# A minibinder for a Chryseobacterium WG repeat protein

The site on this WG containing repeat-containing protein from Chryseobacterium poses a mixed chemical problem. A strand edge offers backbone hydrogen bonds, but the surface around it mixes glycines and leucines, and an aromatic loop lies nearby, with acidic and basic side chains close together. A binder has to accommodate all of these at once.

Target sequence: MKNSFFFIVNLLLFSLDLKGQELINFSQDTLWGYKDKMNNIIIKPQYQYARKFIENYAVVSKNDSVGIIDKKNNVIIPFKYNYLQYLGDDKFMFGYRTKYFGEYDMGIMDKNSTIIIPSQFYYIEKRNTFYKVTKNIDTILETGELGDLRSIKSLHGIYDINGREIISCDYDYIRELKEELFILQKDGLEALYNYKGKALTDFIYFSIGDYVEGLIGVRKENKCGFINQQGKVIIPVQYDYCENFEKGISTVRINNKFSVIDKMGKYIVKDVNTYEEIKEIVREK

Starting binder: MKYNLRGELKDDKGETKYLDAEFDSDEDLNGIYESSDELPDQVKEIIDSYLPGAEVIEVIVAD

Structure prediction before any mutation:
Amino acid sequence: MKNSFFFIVNLLLFSLDLKGQELINFSQDTLWGYKDKMNNIIIKPQYQYARKFIENYAVVSKNDSVGIIDKKNNVIIPFKYNYLQYLGDDKFMFGYRTKYFGEYDMGIMDKNSTIIIPSQFYYIEKRNTFYKVTKNIDTILETGELGDLRSIKSLHGIYDINGREIISCDYDYIRELKEELFILQKDGLEALYNYKGKALTDFIYFSIGDYVEGLIGVRKENKCGFINQQGKVIIPVQYDYCENFEKGISTVRINNKFSVIDKMGKYIVKDVNTYEEIKEIVREK
Amino acid sequence: MKYNLRGELKDDKGETKYLDAEFDSDEDLNGIYESSDELPDQVKEIIDSYLPGAEVIEVIVAD
Repeated sequence: MKNSFFFIVNLLLFSLDLKGQELINFSQDTLWGYKDKMNNIIIKPQYQYARKFIENYAVVSKNDSVGIIDKKNNVIIPFKYNYLQYLGDDKFMFGYRTKYFGEYDMGIMDKNSTIIIPSQFYYIEKRNTFYKVTKNIDTILETGELGDLRSIKSLHGIYDINGREIISCDYDYIRELKEELFILQKDGLEALYNYKGKALTDFIYFSIGDYVEGLIGVRKENKCGFINQQGKVIIPVQYDYCENFEKGISTVRINNKFSVIDKMGKYIVKDVNTYEEIKEIVREK
Repeated sequence: MKYNLRGELKDDKGETKYLDAEFDSDEDLNGIYESSDELPDQVKEIIDSYLPGAEVIEVIVAD
């Protein structure tokens, strides 16, 4: 009984020591390794640098190349890249150096080094259900004795989590909304898209607002109205002031008068002279 | 020592200018500088000549 209990306890303790162990990077004689909280060396100093573990992965450098190791010092991603970053969910951003220091052509791969997104982007942001990609367009303004002066324009696109292009990398910005919607901007105008990359509106709005109570405020020139989450016009662009809906109503202004409308655009209170007066009427409800 | 310098200046249209330069110095110039910082004389000379008003300036030893 004593020997069997001791053996079982030792097995459990050994198993627990392998799970969830926190490793702390440290240097000795210009080389980096990892130790536990008890100051025991777990991975001997051997790397040119060693970043902090995130989950079970750490970025390390050897012979001027970057690789990924696990907590047992197994090589997970070979030392082939100029840049590596763990993004979670066994996904890794990898990069090759460009002619400009600190810049890389970035891609995405899995833990088996299978390419998900080829290296071609200035930056890639991983979200739960998609990647947001950034491409830089360089214009060389001047080349001198010391180097280059460049102007950079950033364009954005969307890839799904499997590496399929959803929105081409051609847009000045992309903003997420609730309900799996995007707002895209091109040449100063905005359009509504879904997470499948389908255009729900043309690029005709100066701004598209938040999704609130089933509606999205839109502005075209100096007027506002509301669309739904499919991009359908519900309240035509006609007011010079529109509030987000709250408890089924919105305060609007047209012809220097304030009114309250419902989600169908029907007037509940009409033609009040001042904002203070209309807000008092609303507040009393 | 040989240094890489990157100067960055954002315009009001969301585009960014980068100066990418290489130069030699005997001083320890490693650092990230902002426009409010007192720049080392050699760094300031390069910035004022090629990208005046740079907001972020990185200087790092090359090779």

All structures here are computer models, and the effects on binding are predicted from them rather than measured.

The binder has 63 residues, so anything numbered 100 or above belongs to the target. In the starting model, binder strand 2 runs along the target's edge, with T16, Y18, D20 and E22 pairing through their backbones with I152, R150, D148 and L146, respectively. D20 also forms a salt bridge with R150. On the loop side, binder N4, R6 and I60 gather around the target's F101.

1. R6K leaves predicted binding essentially unchanged. On strand 1, lysine reproduces arginine's hydrogen bond to the F101 backbone and its salt bridge with E103, and it too sits near the positive charge of R150. The two bases appear interchangeable here, and the starting design remains the running best.

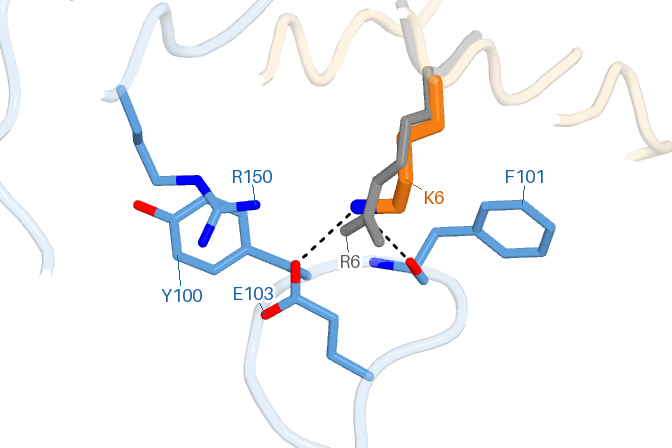
R6K beside target F101, E103 and R150, with the old side chain gray, the new one orange and target residues blue. Here and below, any dashes link polar atoms that lie close in one sampled model; the text counts only contacts that most of the models share.

2. R6V/E15F/T16D comes out behind in the prediction. The mutant has no reliable placement on the target, so its contacts cannot be read. Valine cannot replace the salt bridge to E103, nor phenylalanine the hydrogen bond from E15 to S151, but those are only possible causes.

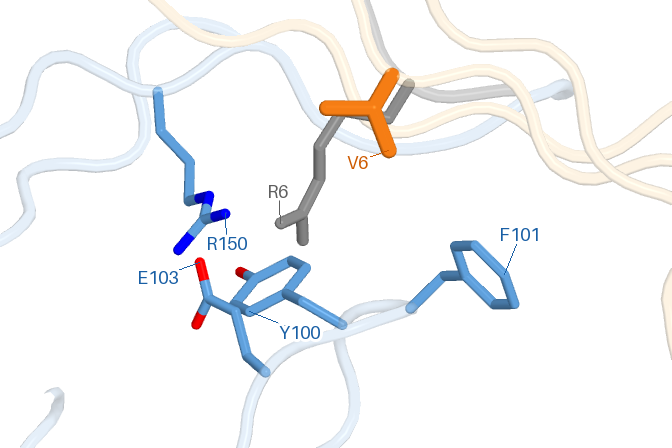
R6V with target Y100, F101, E103 and R150.

3. With N4Y/R6K/T16I, predicted binding is improved, and all three edits enter the running best. Y4 lies against F101 as asparagine did, K6 retains the E103 salt bridge, and I16 preserves the backbone pairing with I152. Binder E58 also reaches F101. An aromatic ring plausibly covers that phenylalanine better than a small amide does, although this mutant does not isolate the tyrosine's contribution.

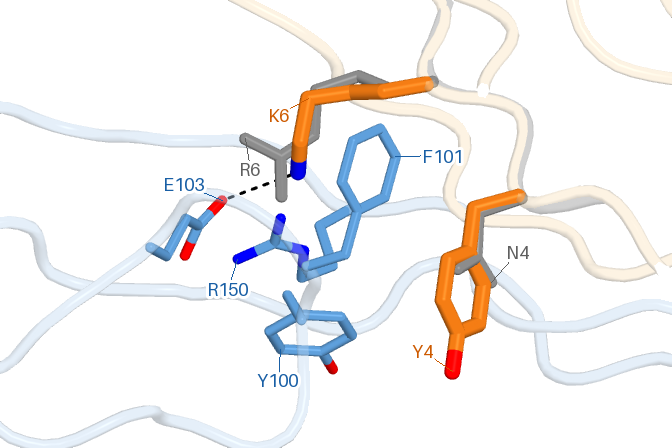
N4Y and R6K near target Y100, F101, E103 and R150.

4. Y4H/K17L/D20N reduces predicted binding. H4 still meets F101, though E58 no longer does, and position 17 trades L141 for S151. N20 keeps the strand pairing but offers R150 a neutral hydrogen bond in place of a salt bridge. Losing that charge pair is a reasonable suspect, alongside the smaller ring at position 4.

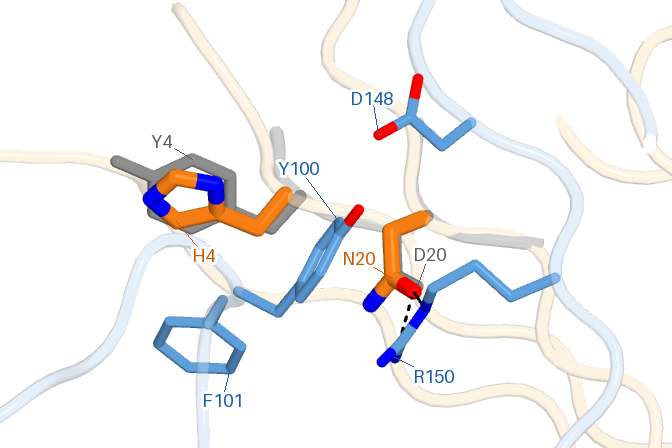
D20N and Y4H with target Y100, F101, D148 and R150.

5. K6F comes out ahead in the prediction and is carried forward. Curiously, phenylalanine makes no lasting target contact: the E103 salt bridge goes, along with the close approach to the like charge of R150. Elsewhere, I16 loses its pairing with I152, while L19 gains L149 and Y50 gains G144 and a hydrogen bond to the L146 backbone. The benefit may come from this resettling of the interface, from relief of repulsion, or both.

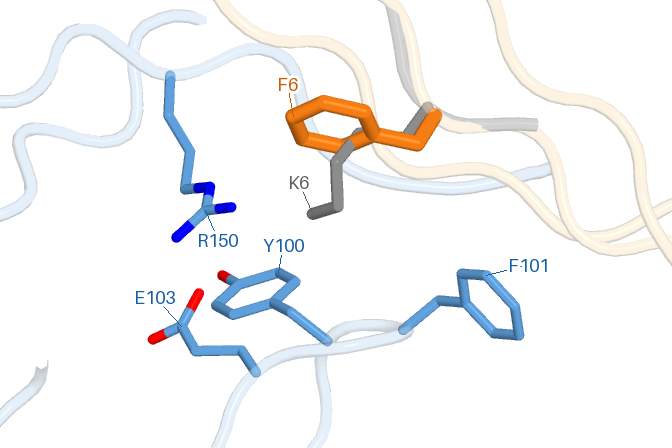
K6F alongside target Y100, F101, E103 and R150.

6. Y50A falls behind the running best in the prediction. From helix 1, the tyrosine covers E142, G144 and G147 and hydrogen bonds to the backbone of L146 and G147, whereas alanine only grazes E142 and L149. Glycines leave the main chain accessible to a broad, flat side chain, and a methyl group is probably too small to use that surface.

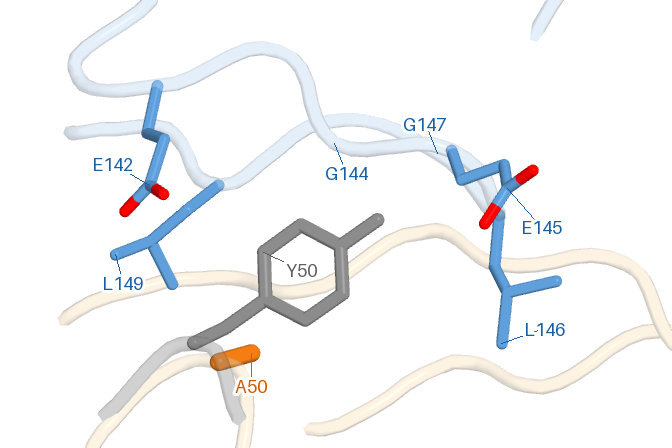
Y50A with target E142, G144, L146, G147 and L149.

7. For F6K/E8K/K17L, predicted binding is reduced. K6 again sits near both E103 and R150, L17 meets S151 instead of L141, and position 8 has no persistent target contact with either charge. The I16 pairing returns, but the recently acquired contacts of L19 and Y50 disappear. The binder seems to slip back toward its earlier seating, with no single edit clearly responsible.

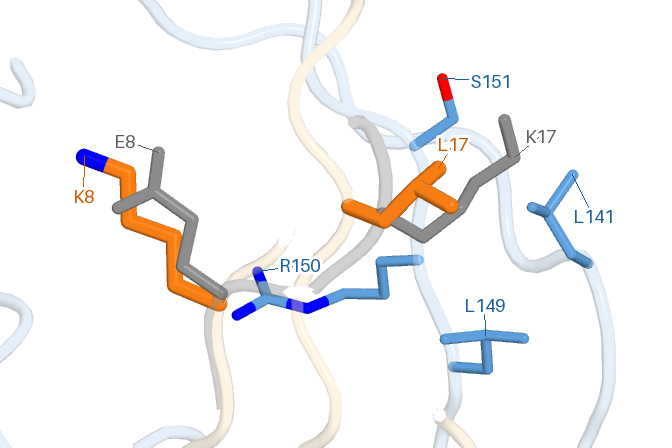
K17L and E8K, shown with target L141, L149, R150 and S151.

8. Y18Q/L19I/E22Q comes out behind in the prediction. Both glutamines maintain the backbone pairing of strand 2, and Q18 touches R150 as well as I152. I19, however, only brushes D148 and L149, where leucine rested against L149. Branching nearer the backbone may spoil that fit, though the other edits could contribute. Intact strand pairing is evidently not the whole story.

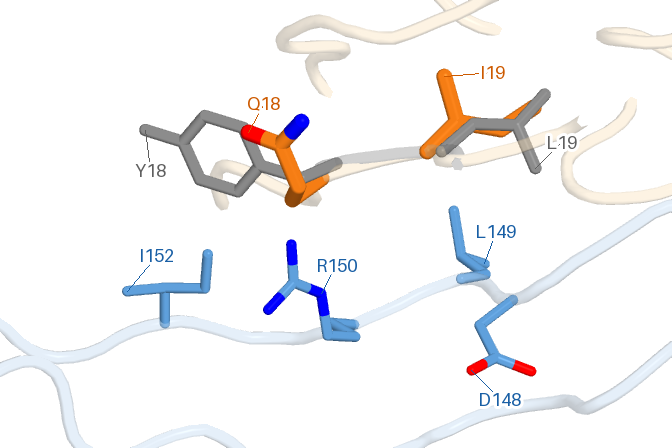
Y18Q and L19I along target D148, L149, R150 and I152.

9. Y50F leaves predicted binding about level, so the running best keeps its tyrosine. Phenylalanine covers the same E142, G144 and G147 surface without the hydrogen bonds to the target backbone. Taken with Y50A, this suggests that the ring supplies most of the value and the hydroxyl little.

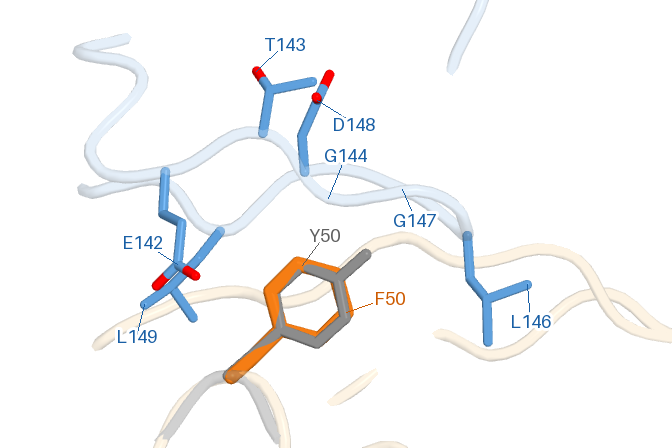
Y50F beside target E142, G144, L146 and G147.

10. F6K/K17L/D48E improves predicted binding and becomes the running best. Where K17 touched L141, L17 now spans L141, L149 and S151, a largely nonpolar patch suited to leucine. K6 recovers its F101 contacts and E103 salt bridge, still close to R150. Position 48 on helix 1 makes no stable target contact before or after. The same F6K/K17L pair lost ground when accompanied by E8K, so the third edit matters, but direct contacts do not explain how.

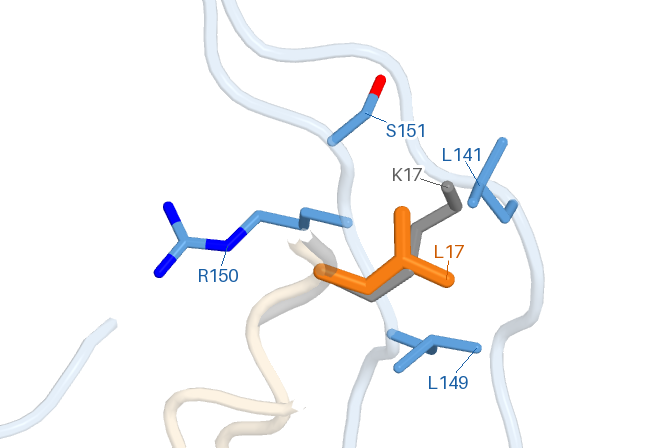
K17L with target L141, L149, R150 and S151, the old binder superimposed on the new pose.

11. With A21W, predicted binding is reduced. Alanine on strand 2 sits against L146, and tryptophan extends that contact to G147. Although Y18 and Y50 pick up contacts too, I46 loses L146, and L17 loses L141 and S151. The bulky ring probably displaces neighbours that already fit well.

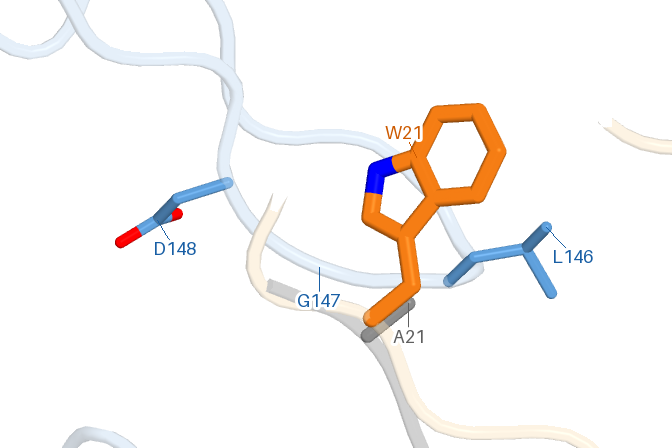
A21W next to target L146, G147 and D148.

12. K6N/A21N/I46L comes out far behind in the prediction. The modelling yields no dependable bound arrangement. The edits remove the charge that pairs with E103 and alter the binder's nonpolar contacts with L146 at both positions 21 and 46, but their separate effects cannot be resolved.

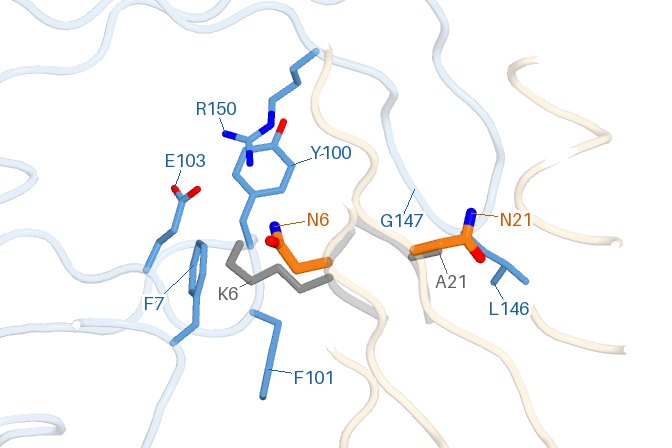
K6N and A21N with target F101, E103, L146, G147 and R150.

13. Predicted binding drops with Y4F/A21K/Y50F. Both phenylalanines retain the ring contacts of the tyrosines, though F50 gives up the hydrogen bonds. K21 leaves L146 for G147 and a hydrogen bond to the E145 backbone, and I46 again loses L146, which E22 now touches. Since Y50F alone was neutral in an earlier background, suspicion falls on the long lysine, without excluding Y4F.

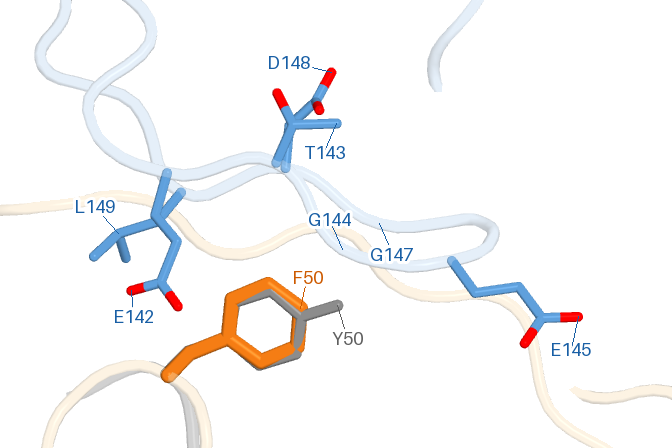
Y50F with target E142, G144, E145 and G147.

14. I60F sharply reduces predicted binding. In the running best, I60 on strand 4 no longer has a consistent target contact, while phenylalanine reaches F101. I16 and Y50 also gain contacts, but K6 loses its hydrogen bond to F101 and L17 comes away from L141 and L149. The added ring appears to shift the binder at the expense of more useful interactions.

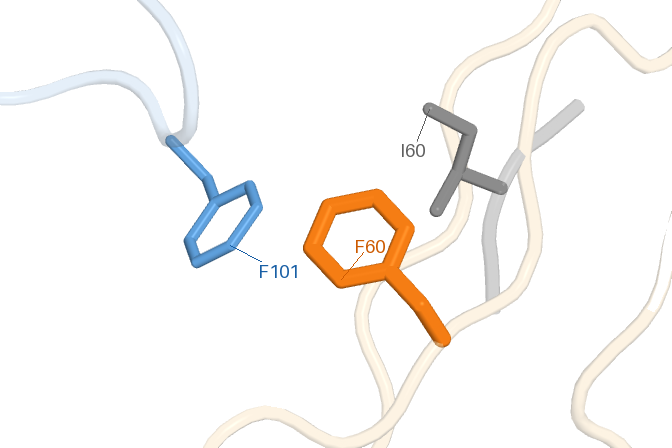
I60F and target F101, the old binder superimposed on the new pose.

15. Y18K/A21L/I60V trails far behind in the prediction. K18 keeps the backbone pairing but brings a positive side chain against R150, and V60, like isoleucine, stays off the target. L21 spreads from L146 to G147, while I46 loses L146 and Y50 loses both E142 and its hydrogen bond to G147. Crowding at position 21 would fit the earlier mutants, and charge repulsion may add to it.

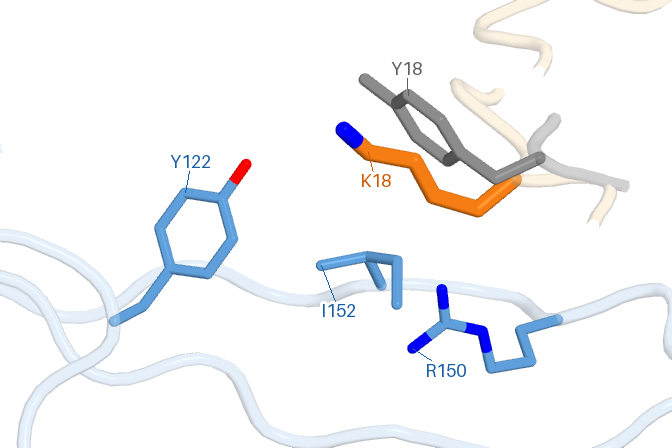
Y18K near target Y122, R150 and I152.

16. With Y4W, predicted binding is greatly reduced. Tryptophan contacts F101 just as tyrosine does, and no other contact changes, so the contacts do not account for the loss. The size or shape of the indole may be a poor match for this spot.

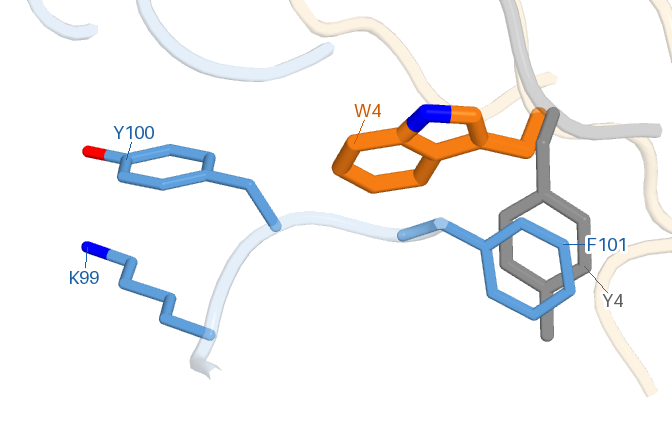
Y4W beside target K99, Y100 and F101.

17. L19Y/L51F/I60V comes out behind in the prediction. Y19 keeps L149 and adds D148, but F51, in a binder loop, loses leucine's contact with L149, and Y50 lets go of G147. V60 again has no steady partner. The larger rings may fit poorly around L149, although neither is tested alone.

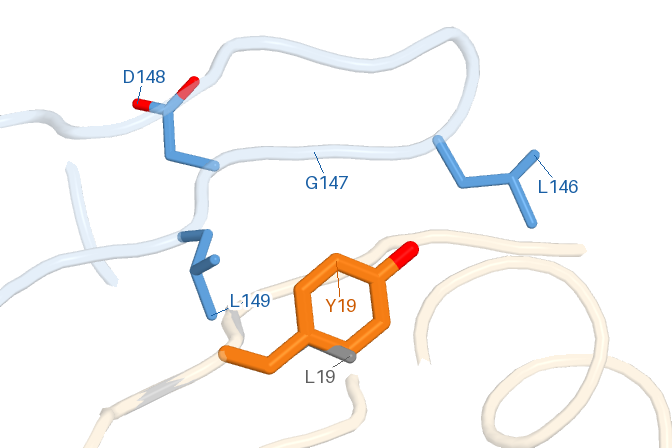
L19Y with target L146, G147, D148 and L149.

The best design overall is mutant 10, which carries N4Y/R6K/T16I/K17L/D48E relative to the start. Its predicted binding is greatly improved over the starting design, and its interface is modelled with confidence.

Final binder: MKYYLKGELKDDKGEILYLDAEFDSDEDLNGIYESSDELPDQVKEIIESYLPGAEVIEVIVAD

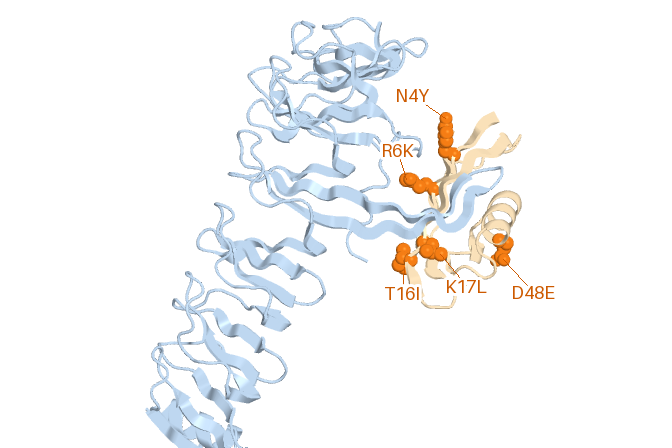
The final complex, with the target pale blue, the binder pale orange and side chains that differ from the start as orange spheres.

For this target, the predictions favor a paired strand flanked by closely fitted side chains. Binder positions 18, 20 and 22 supply backbone hydrogen bonds to R150, D148 and L146, with aspartate at 20 answering the charge of R150. Leucines at 17, 19 and 51 cover the patch around L141 and L149, though the evidence for them and for D20 comes from combined edits. Position 50 wants an aromatic ring over the target's glycines, with the hydroxyl optional. Position 21 is best kept small, leaving room for I46 to share L146.

At the target's aromatic loop, the favored design places tyrosine at 4 against F101 and lysine at 6 near E103, although that salt bridge is dispensable in at least one background. The predictions argue against tryptophan at 4 or 21, phenylalanine at 60 and alanine at 50, and more tentatively against a positive charge at 18. A larger side chain that gains a contact can still reduce predicted binding, so each edit should be judged by what happens across the whole interface.